# A minibinder on the loops of a DUF3578 protein

The surface covered by this 93-residue minibinder is mostly loops, with a few aromatic side chains from nearby strands. It belongs to the target, a DUF3578 domain-containing protein from Bacteroidota.

Target sequence: MKEDIKVILPAFFAQTETDSLATSHYPRFYSGLNLKAGFGQGRVARIAWIAFLGKDQKVTNGIFPVFYFFKQEHKLILAYGISEQEKPNKNWNVPPGTKTIMQYFRQFGKVPHTYGLSYVYEVYNTNLDLNYNEIESDLDKLIAYYKKIMQPK

Starting binder: QDFKNLPKAGYDLYKRIESYMKKRPELKDKKIIKKALKKIVKEAGFKILKEFNPELSGPPGLNVRFIIEKDGKKYDLDYNINSGIAIIDEIKQ

Modelled complex:
Amino acid sequence: MKEDIKVILPAFFAQTETDSLATSHYPRFYSGLNLKAGFGQGRVARIAWIAFLGKDQKVTNGIFPVFYFFKQEHKLILAYGISEQEKPNKNWNVPPGTKTIMQYFRQFGKVPHTYGLSYVYEVYNTNLDLNYNEIESDLDKLIAYYKKIMQPK
Amino acid sequence: QDFKNLPKAGYDLYKRIESYMKKRPELKDKKIIKKALKKIVKEAGFKILKEFNPELSGPPGLNVRFIIEKDGKKYDLDYNINSGIAIIDEIKQ
């Protein structure tokens, strides 16, 4: 599969309509970051995801740009990802007023089951036609910012 | 959580978990929570068919997840440690 979010995201959405947990067909890298996708372990996850990991960052311990697909809520969230298993040593420097995923859903009287600690970069309504050029631009901007904060001093 | 389509046994299990966890808002230890949830599930008359560890497959929410069965019906119980929210769905197949 090409390192192209306009190819990756449609394949990702299509897979969430199946019981397949396989991830080896996604590209290993995107924009020089390690790409990892998750559909669950042993059973389909409620919130599928695609993470973009910098050097020495892990999904269990780190910070990373990430797509979270809240399928039931029809929301794809591009997020400033923060590991929930272990508290990372690095922090995002998010703009003032940036909402957590928890705060985002509470505006609608809802509570996210998982990933509420991460910050929202942008939200896309998946029950509408998606603008993949816009999503690609947003992802590339977040990745550029991520690379700046991950640079050695 | 959708309660409208959840069988009574599943709703009752949800309420038992909610009651237990509300009394212990500081409880965040995965091992202790997993043990407590297994006990609650079994005492409510469910069989545990499968246990999952979603942390091994990606950016983990801190989830404790089971496939459970009672009265010929299977359920997906998924508890997130950070949110304190259980979701229980019937598996129809």

All structures and effects here are computed, and none has been confirmed by experiment. Every substitution is made in the binder, and each design is compared with the template, the best design so far.

## The binder's strands and adjoining loops

With asparagine in place of Asp78, is the binder predicted to hold the target more firmly? No, far less firmly. The aspartate forms a salt bridge with the target's Arg46 and a backbone hydrogen bond with its His113. Asparagine is similar in shape but neutral, and no reliable pose emerges, suggesting that charge matters here in this template.

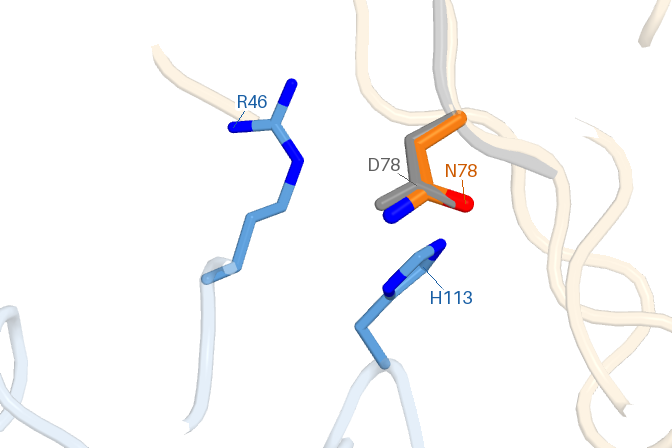
Asparagine in place of Asp78, overlaid on the template's pose, with the old side chain gray, the new one orange and the target's Arg46 and His113 blue. Dashes in these pictures mark polar contacts in a single prediction; only those that persist from model to model count as bonds in the text.

What happens to predicted binding with arginine in place of Leu62, serine in place of Ile67 and histidine in place of Asn82? It decreases sharply. The original residues, respectively, pack against the target's Glu84 and Gln85, rest on its Arg43 and hydrogen-bond to its Glu84. The new pose is uncertain, and no single substitution can be blamed.

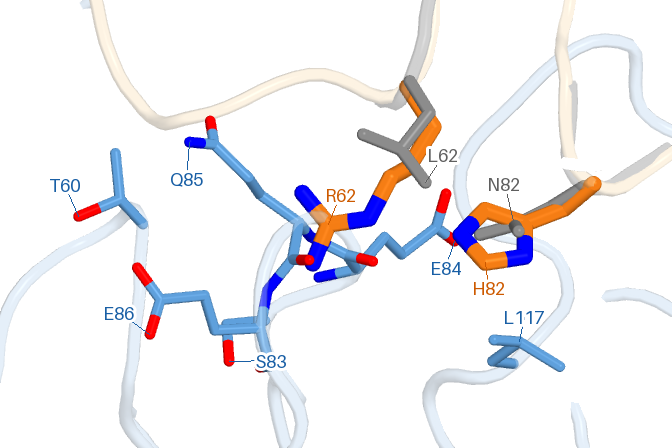
Histidine in place of Asn82 and arginine in place of Leu62, overlaid on the template's pose near the target's Glu84 and Gln85.

What do tyrosine in place of Asn53, valine in place of Glu55 and phenylalanine in place of Ile85 do to computed affinity? They reduce it. The first two only graze the target. Phenylalanine still packs against the target's Val111 and His113 but lacks isoleucine's backbone hydrogen bond to His113. The binder's Ile67 also leaves the target's Arg43, and either loss may contribute.

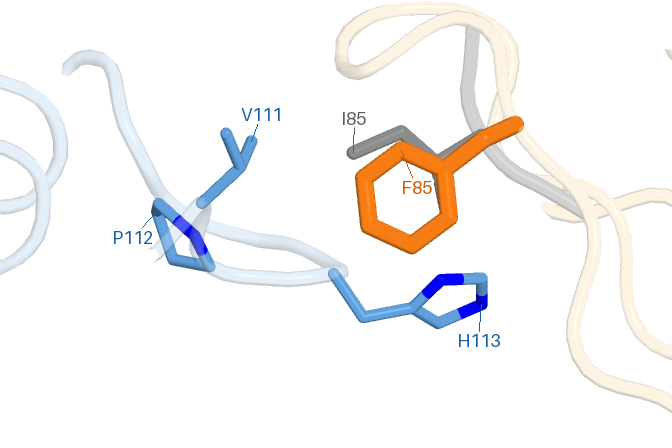
Phenylalanine in place of Ile85, beside the target's Val111, Pro112 and His113.

Is leucine in place of Asn80 good or bad for predicted binding? Bad: modelled binding drops steeply. On the third strand, asparagine packs against the target's His113 and Thr114 and hydrogen-bonds to the latter. Leucine's side chain cannot make that bond, which may explain why no dependable pose is found.

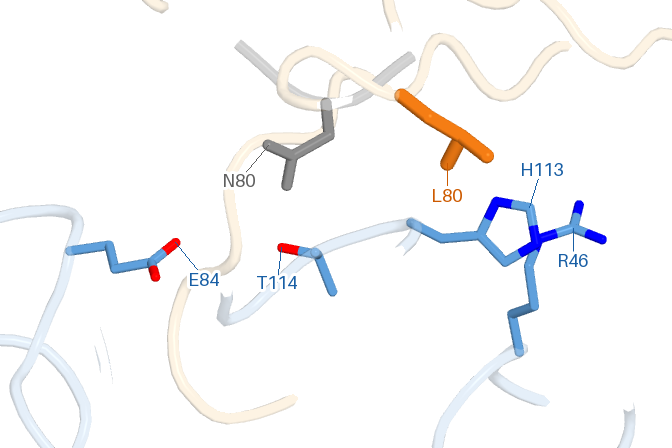
Leucine in place of Asn80, near the target's Glu84, His113 and Thr114.

Does lysine in place of Ile91 weaken or strengthen predicted binding? It weakens it. Both side chains lie against the target's Arg43, but lysine brings a positive charge close to that arginine, so repulsion is the likely cause.

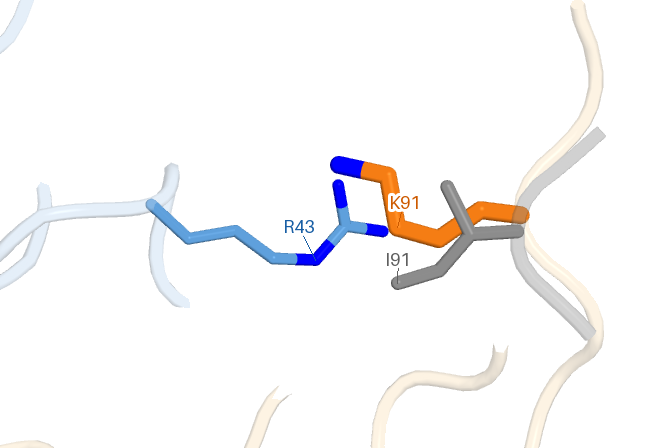
Lysine in place of Ile91, beside the target's Arg43.

Is a firmer hold predicted with glycine in place of Ser57, threonine in place of Ile85 and aspartate in place of Ile87? No, a much weaker one, with an uncertain pose. The serine has little contact, whereas the fourth-strand isoleucines together cover the target's Val111, His113 and Arg46. Losing their nonpolar bulk plausibly hurts, though the effects cannot be separated.

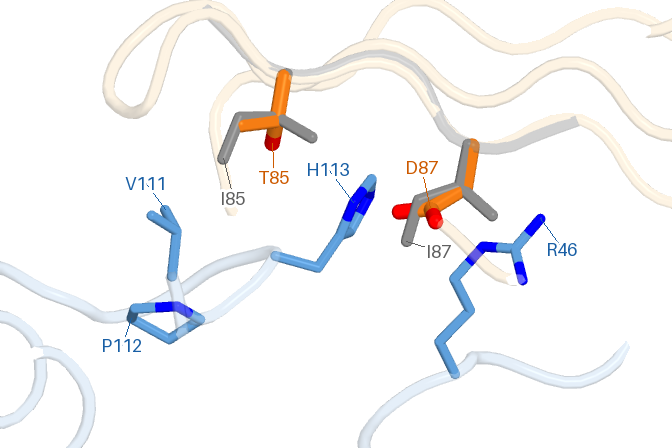
Aspartate in place of Ile87 and threonine in place of Ile85, near the target's Arg46, Val111 and His113.

## Around the target's Gly42, Arg46 and His113

What happens to modelled binding with serine in place of Asp78? It decreases, and the pose is unreliable. Like asparagine, serine cannot form the salt bridge with the target's Arg46, so polarity alone appears insufficient.

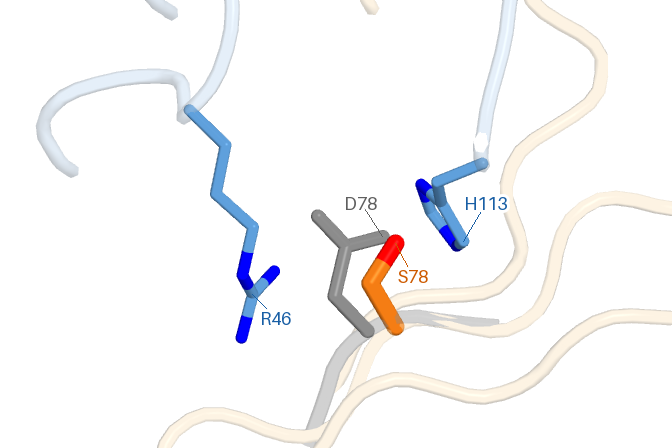
Serine in place of Asp78, near the target's Arg46 and His113.

What does glutamine in place of Lys50 do to predicted affinity? It leaves it about the same. The first-strand lysine only brushes the target's Gly42, and glutamine makes no lasting contact. The binder's Asp76 loses its salt bridge to the target's Arg46 without evident cost. The template is unchanged.

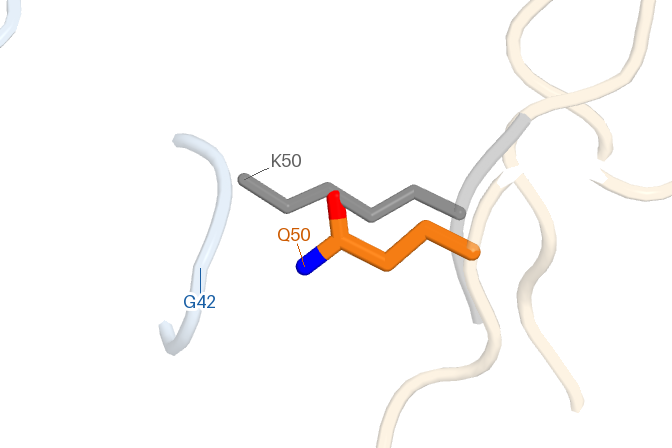
Glutamine in place of Lys50, near the target's Gly42.

Is threonine in place of Asn80 good or bad for computed binding? Bad: it drops, and the pose is doubtful. Threonine can hydrogen-bond, but it is shorter and branched. Taken with leucine, this suggests that the site by the target's Thr114 needs both the reach and the polarity of asparagine.

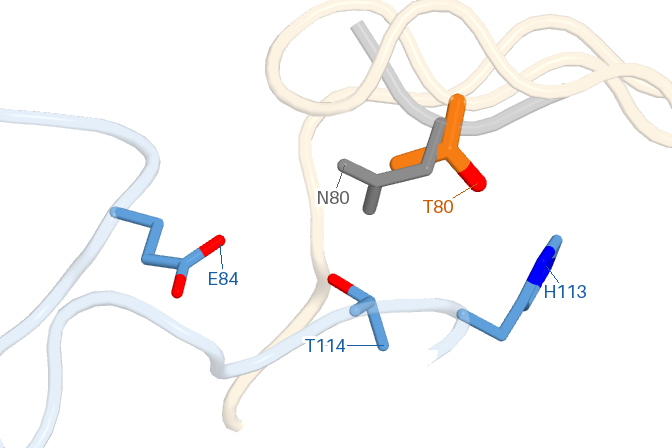
Threonine in place of Asn80, near the target's Glu84, His113 and Thr114.

Does isoleucine in place of the binder's Ser83 weaken or strengthen modelled binding? It weakens it greatly, leaving no trustworthy pose. This loop serine hydrogen-bonds to the backbone of the target's His113. Isoleucine has no hydroxyl and may also crowd the site.

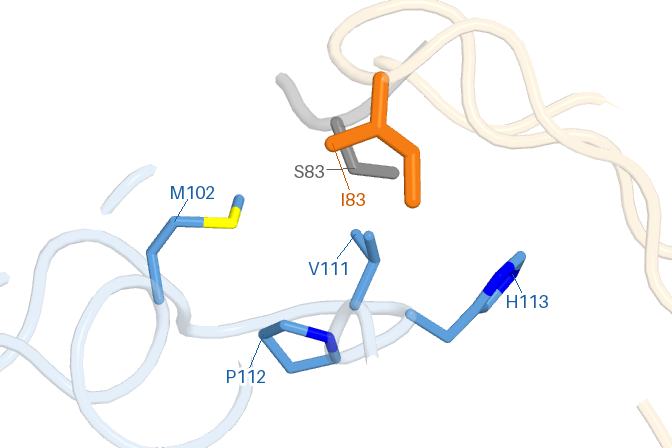
Isoleucine in place of the binder's Ser83, near the target's Val111, Pro112 and His113.

## The target's aromatic patch and surrounding loops

With glycine in place of Pro59, is the binder expected to hold on more firmly? Yes, more firmly. Proline packs against the target's Trp49, Val59, Phe64 and Tyr68. Glycine gives this up and makes a backbone hydrogen bond to the target's Gln85, while the binder's Pro60 moves onto Trp49 and Tyr68. Added flexibility probably lets the loop settle differently. This design becomes the template.

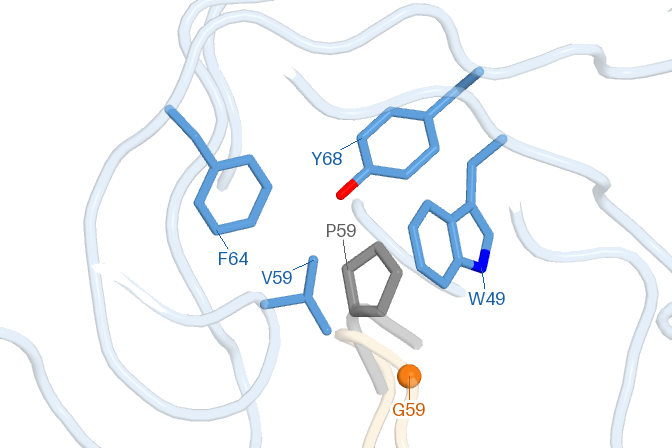
Glycine in place of Pro59, with the target's Trp49, Val59, Phe64 and Tyr68.

What happens to predicted binding with asparagine in place of Tyr79? It stays roughly put. Both residues have only marginal contact with the target's His113, so the interface probably depends little on this side chain. The substitution is not kept.

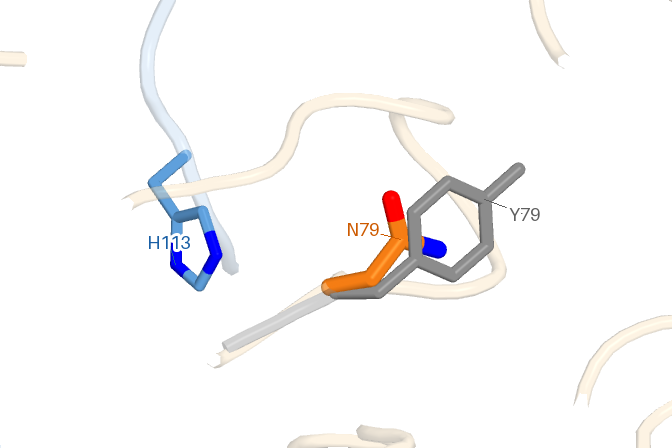
Asparagine in place of Tyr79, near the target's His113.

What do asparagine in place of Gln1, tyrosine in place of Phe52 and proline in place of Ile85 do to modelled affinity? They reduce it. Position 1 makes no steady contact, and tyrosine keeps phenylalanine's packing on the target's Gly42 and Arg43. Proline, lacking a backbone NH, loses the hydrogen bond to the target's His113. Nearby bonds from the binder's Asp78, Asn80 and Ser83 also go, although other bonds to His113 form. Proline is the likeliest cause, but it is not tested alone.

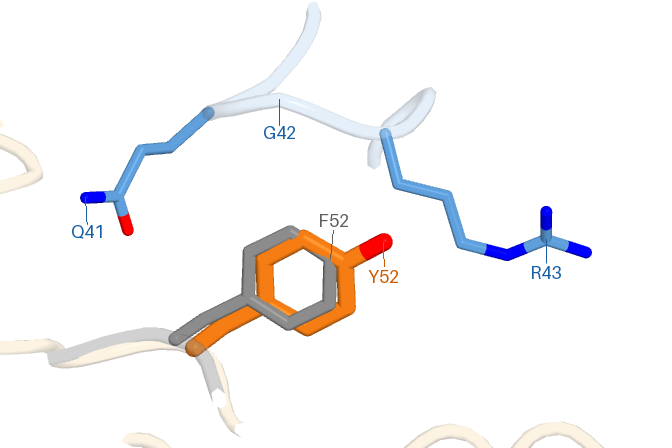
Tyrosine in place of Phe52, beside the target's Gln41, Gly42 and Arg43.

Are glutamate in place of Pro60, asparagine in place of Asp76 and leucine in place of Ala86 good or bad for predicted binding? Bad: it falls steeply, with no convincing pose. Ala86 has no steady contact, Asp76 pairs with the target's Arg43 and Arg46, and Pro60 sits on its aromatic patch. A charge would plausibly suit that nonpolar surface poorly, though the other substitutions may contribute.

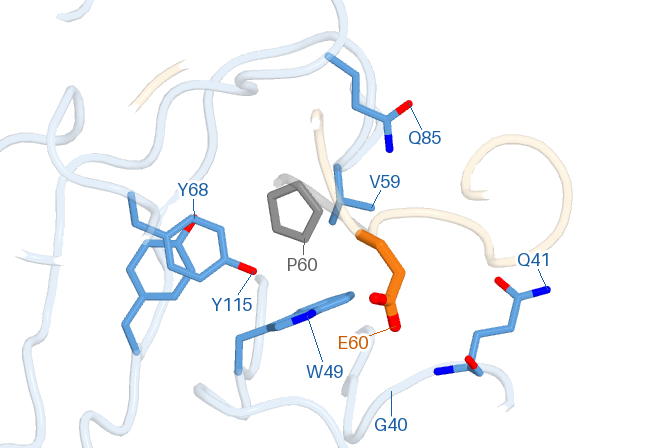
Glutamate in place of Pro60, overlaid on the template's pose near the target's Trp49, Val59, Tyr68 and Tyr115.

Does tyrosine in place of Leu62 weaken or strengthen computed binding? It strengthens it. This second-strand position keeps its packing on the target's Glu84 and Gln85 and adds a backbone hydrogen bond to Glu84, while the binder's Pro60 gains the target's Phe64. These gains seem to outweigh the loss of several backbone bonds to Gln85. Tyr62 joins the template.

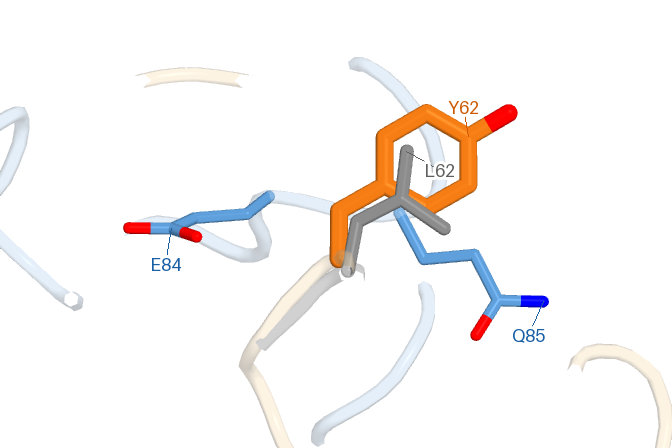
Tyrosine in place of Leu62, beside the target's Glu84 and Gln85.

## The target's Arg43 and Glu84 loops

Is a firmer hold predicted with aspartate in place of Asn53, glutamine in place of Arg65 and asparagine in place of Asp76? Yes, a firmer one. Position 53 stays off the interface. Arg65 sits close to the target's Arg43 and Arg46, whereas neutral glutamine hydrogen-bonds to the backbone of its Gln41. Asn76 still packs on Arg43, but the binder's salt bridges at positions 76 and 78 are lost. Relief of repulsion may compensate, though no substitution is isolated. All three are carried forward.

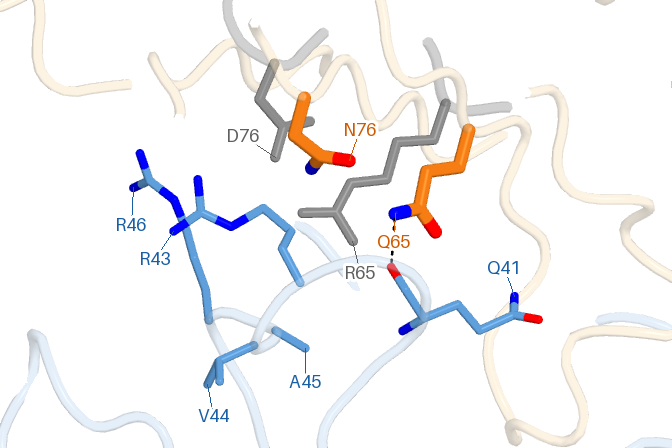
Glutamine in place of Arg65 and asparagine in place of Asp76, near the target's Gln41, Arg43 and Arg46.

What happens to expected binding with glycine in place of Asn5, proline in place of Lys30 and glutamine in place of Asn82? It increases. Neither glycine nor proline makes steady contact. The longer glutamine loses asparagine's hydrogen bond to the target's Glu84 but packs against both Glu84 and Leu117, and the binder's Glu55 gains a bond to the target's Gln85. These contacts may explain the gain, but the credit belongs to the set, which enters the template.

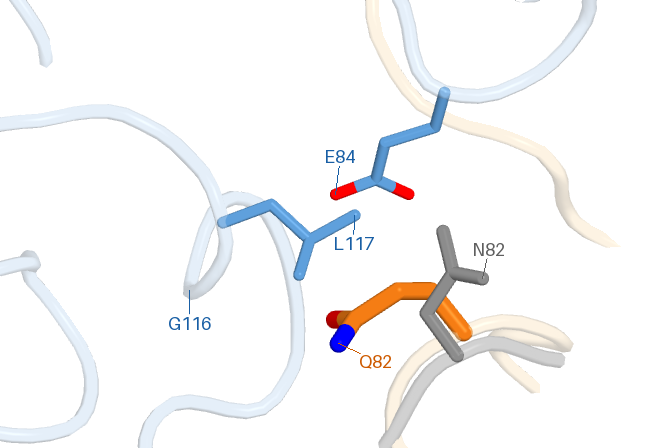
Glutamine in place of Asn82, with the target's Glu84, Gly116 and Leu117.

What do arginine in place of Asp2, methionine in place of Pro60 and glutamine in place of Asp78 do to predicted affinity? They reduce it greatly, and the pose becomes uncertain. Asp2 is peripheral, but Pro60 covers the target's aromatic patch and Asp78 holds its His113. Disturbing either could account for the loss.

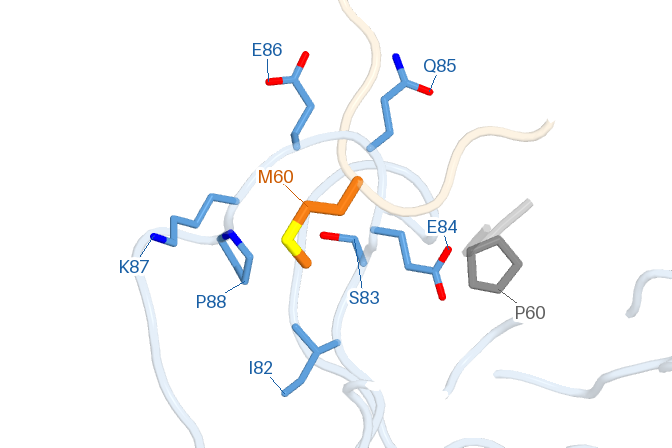
Methionine in place of Pro60, overlaid on the template's pose near the target's Ser83, Glu84 and Gln85.

## What this target wants

The best design carries Gly5, Pro30, Asp53, Gly59, Tyr62, Gln65, Asn76 and Gln82. It has a confidently modelled interface and is predicted to bind far better than the starting binder.

Final binder: QDFKGLPKAGYDLYKRIESYMKKRPELKDPKIIKKALKKIVKEAGFKILKEFDPELSGGPGYNVQFIIEKDGKKYNLDYNIQSGIAIIDEIKQ

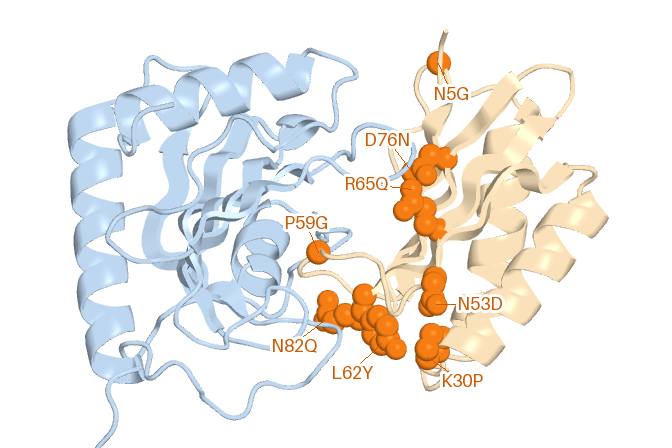
The final complex, with the target pale blue, the binder pale orange and side chains that differ from the start as orange spheres.

Around the target's His113, the predictions favor keeping the binder's Asp78, Asn80 and Ser83 for their hydrogen bonds. They also favor Ile85 and Ile87 for packing, although these are only changed in combination.

On the target's aromatic patch, they favor a compact Pro60 preceded by flexible Gly59. Along its Glu84 loop they favor Tyr62 and, less certainly, Gln82.

Beside the target's Arg43 and Arg46, the favored design has neutral Gln65, Asn76 and Ile91, with Asp89 supplying the salt bridges. The predictions argue against positive charge near these arginines, nonpolar replacements for the binder's Asn80 or Ser83, and changes that break the backbone hydrogen bonds to the target's His113.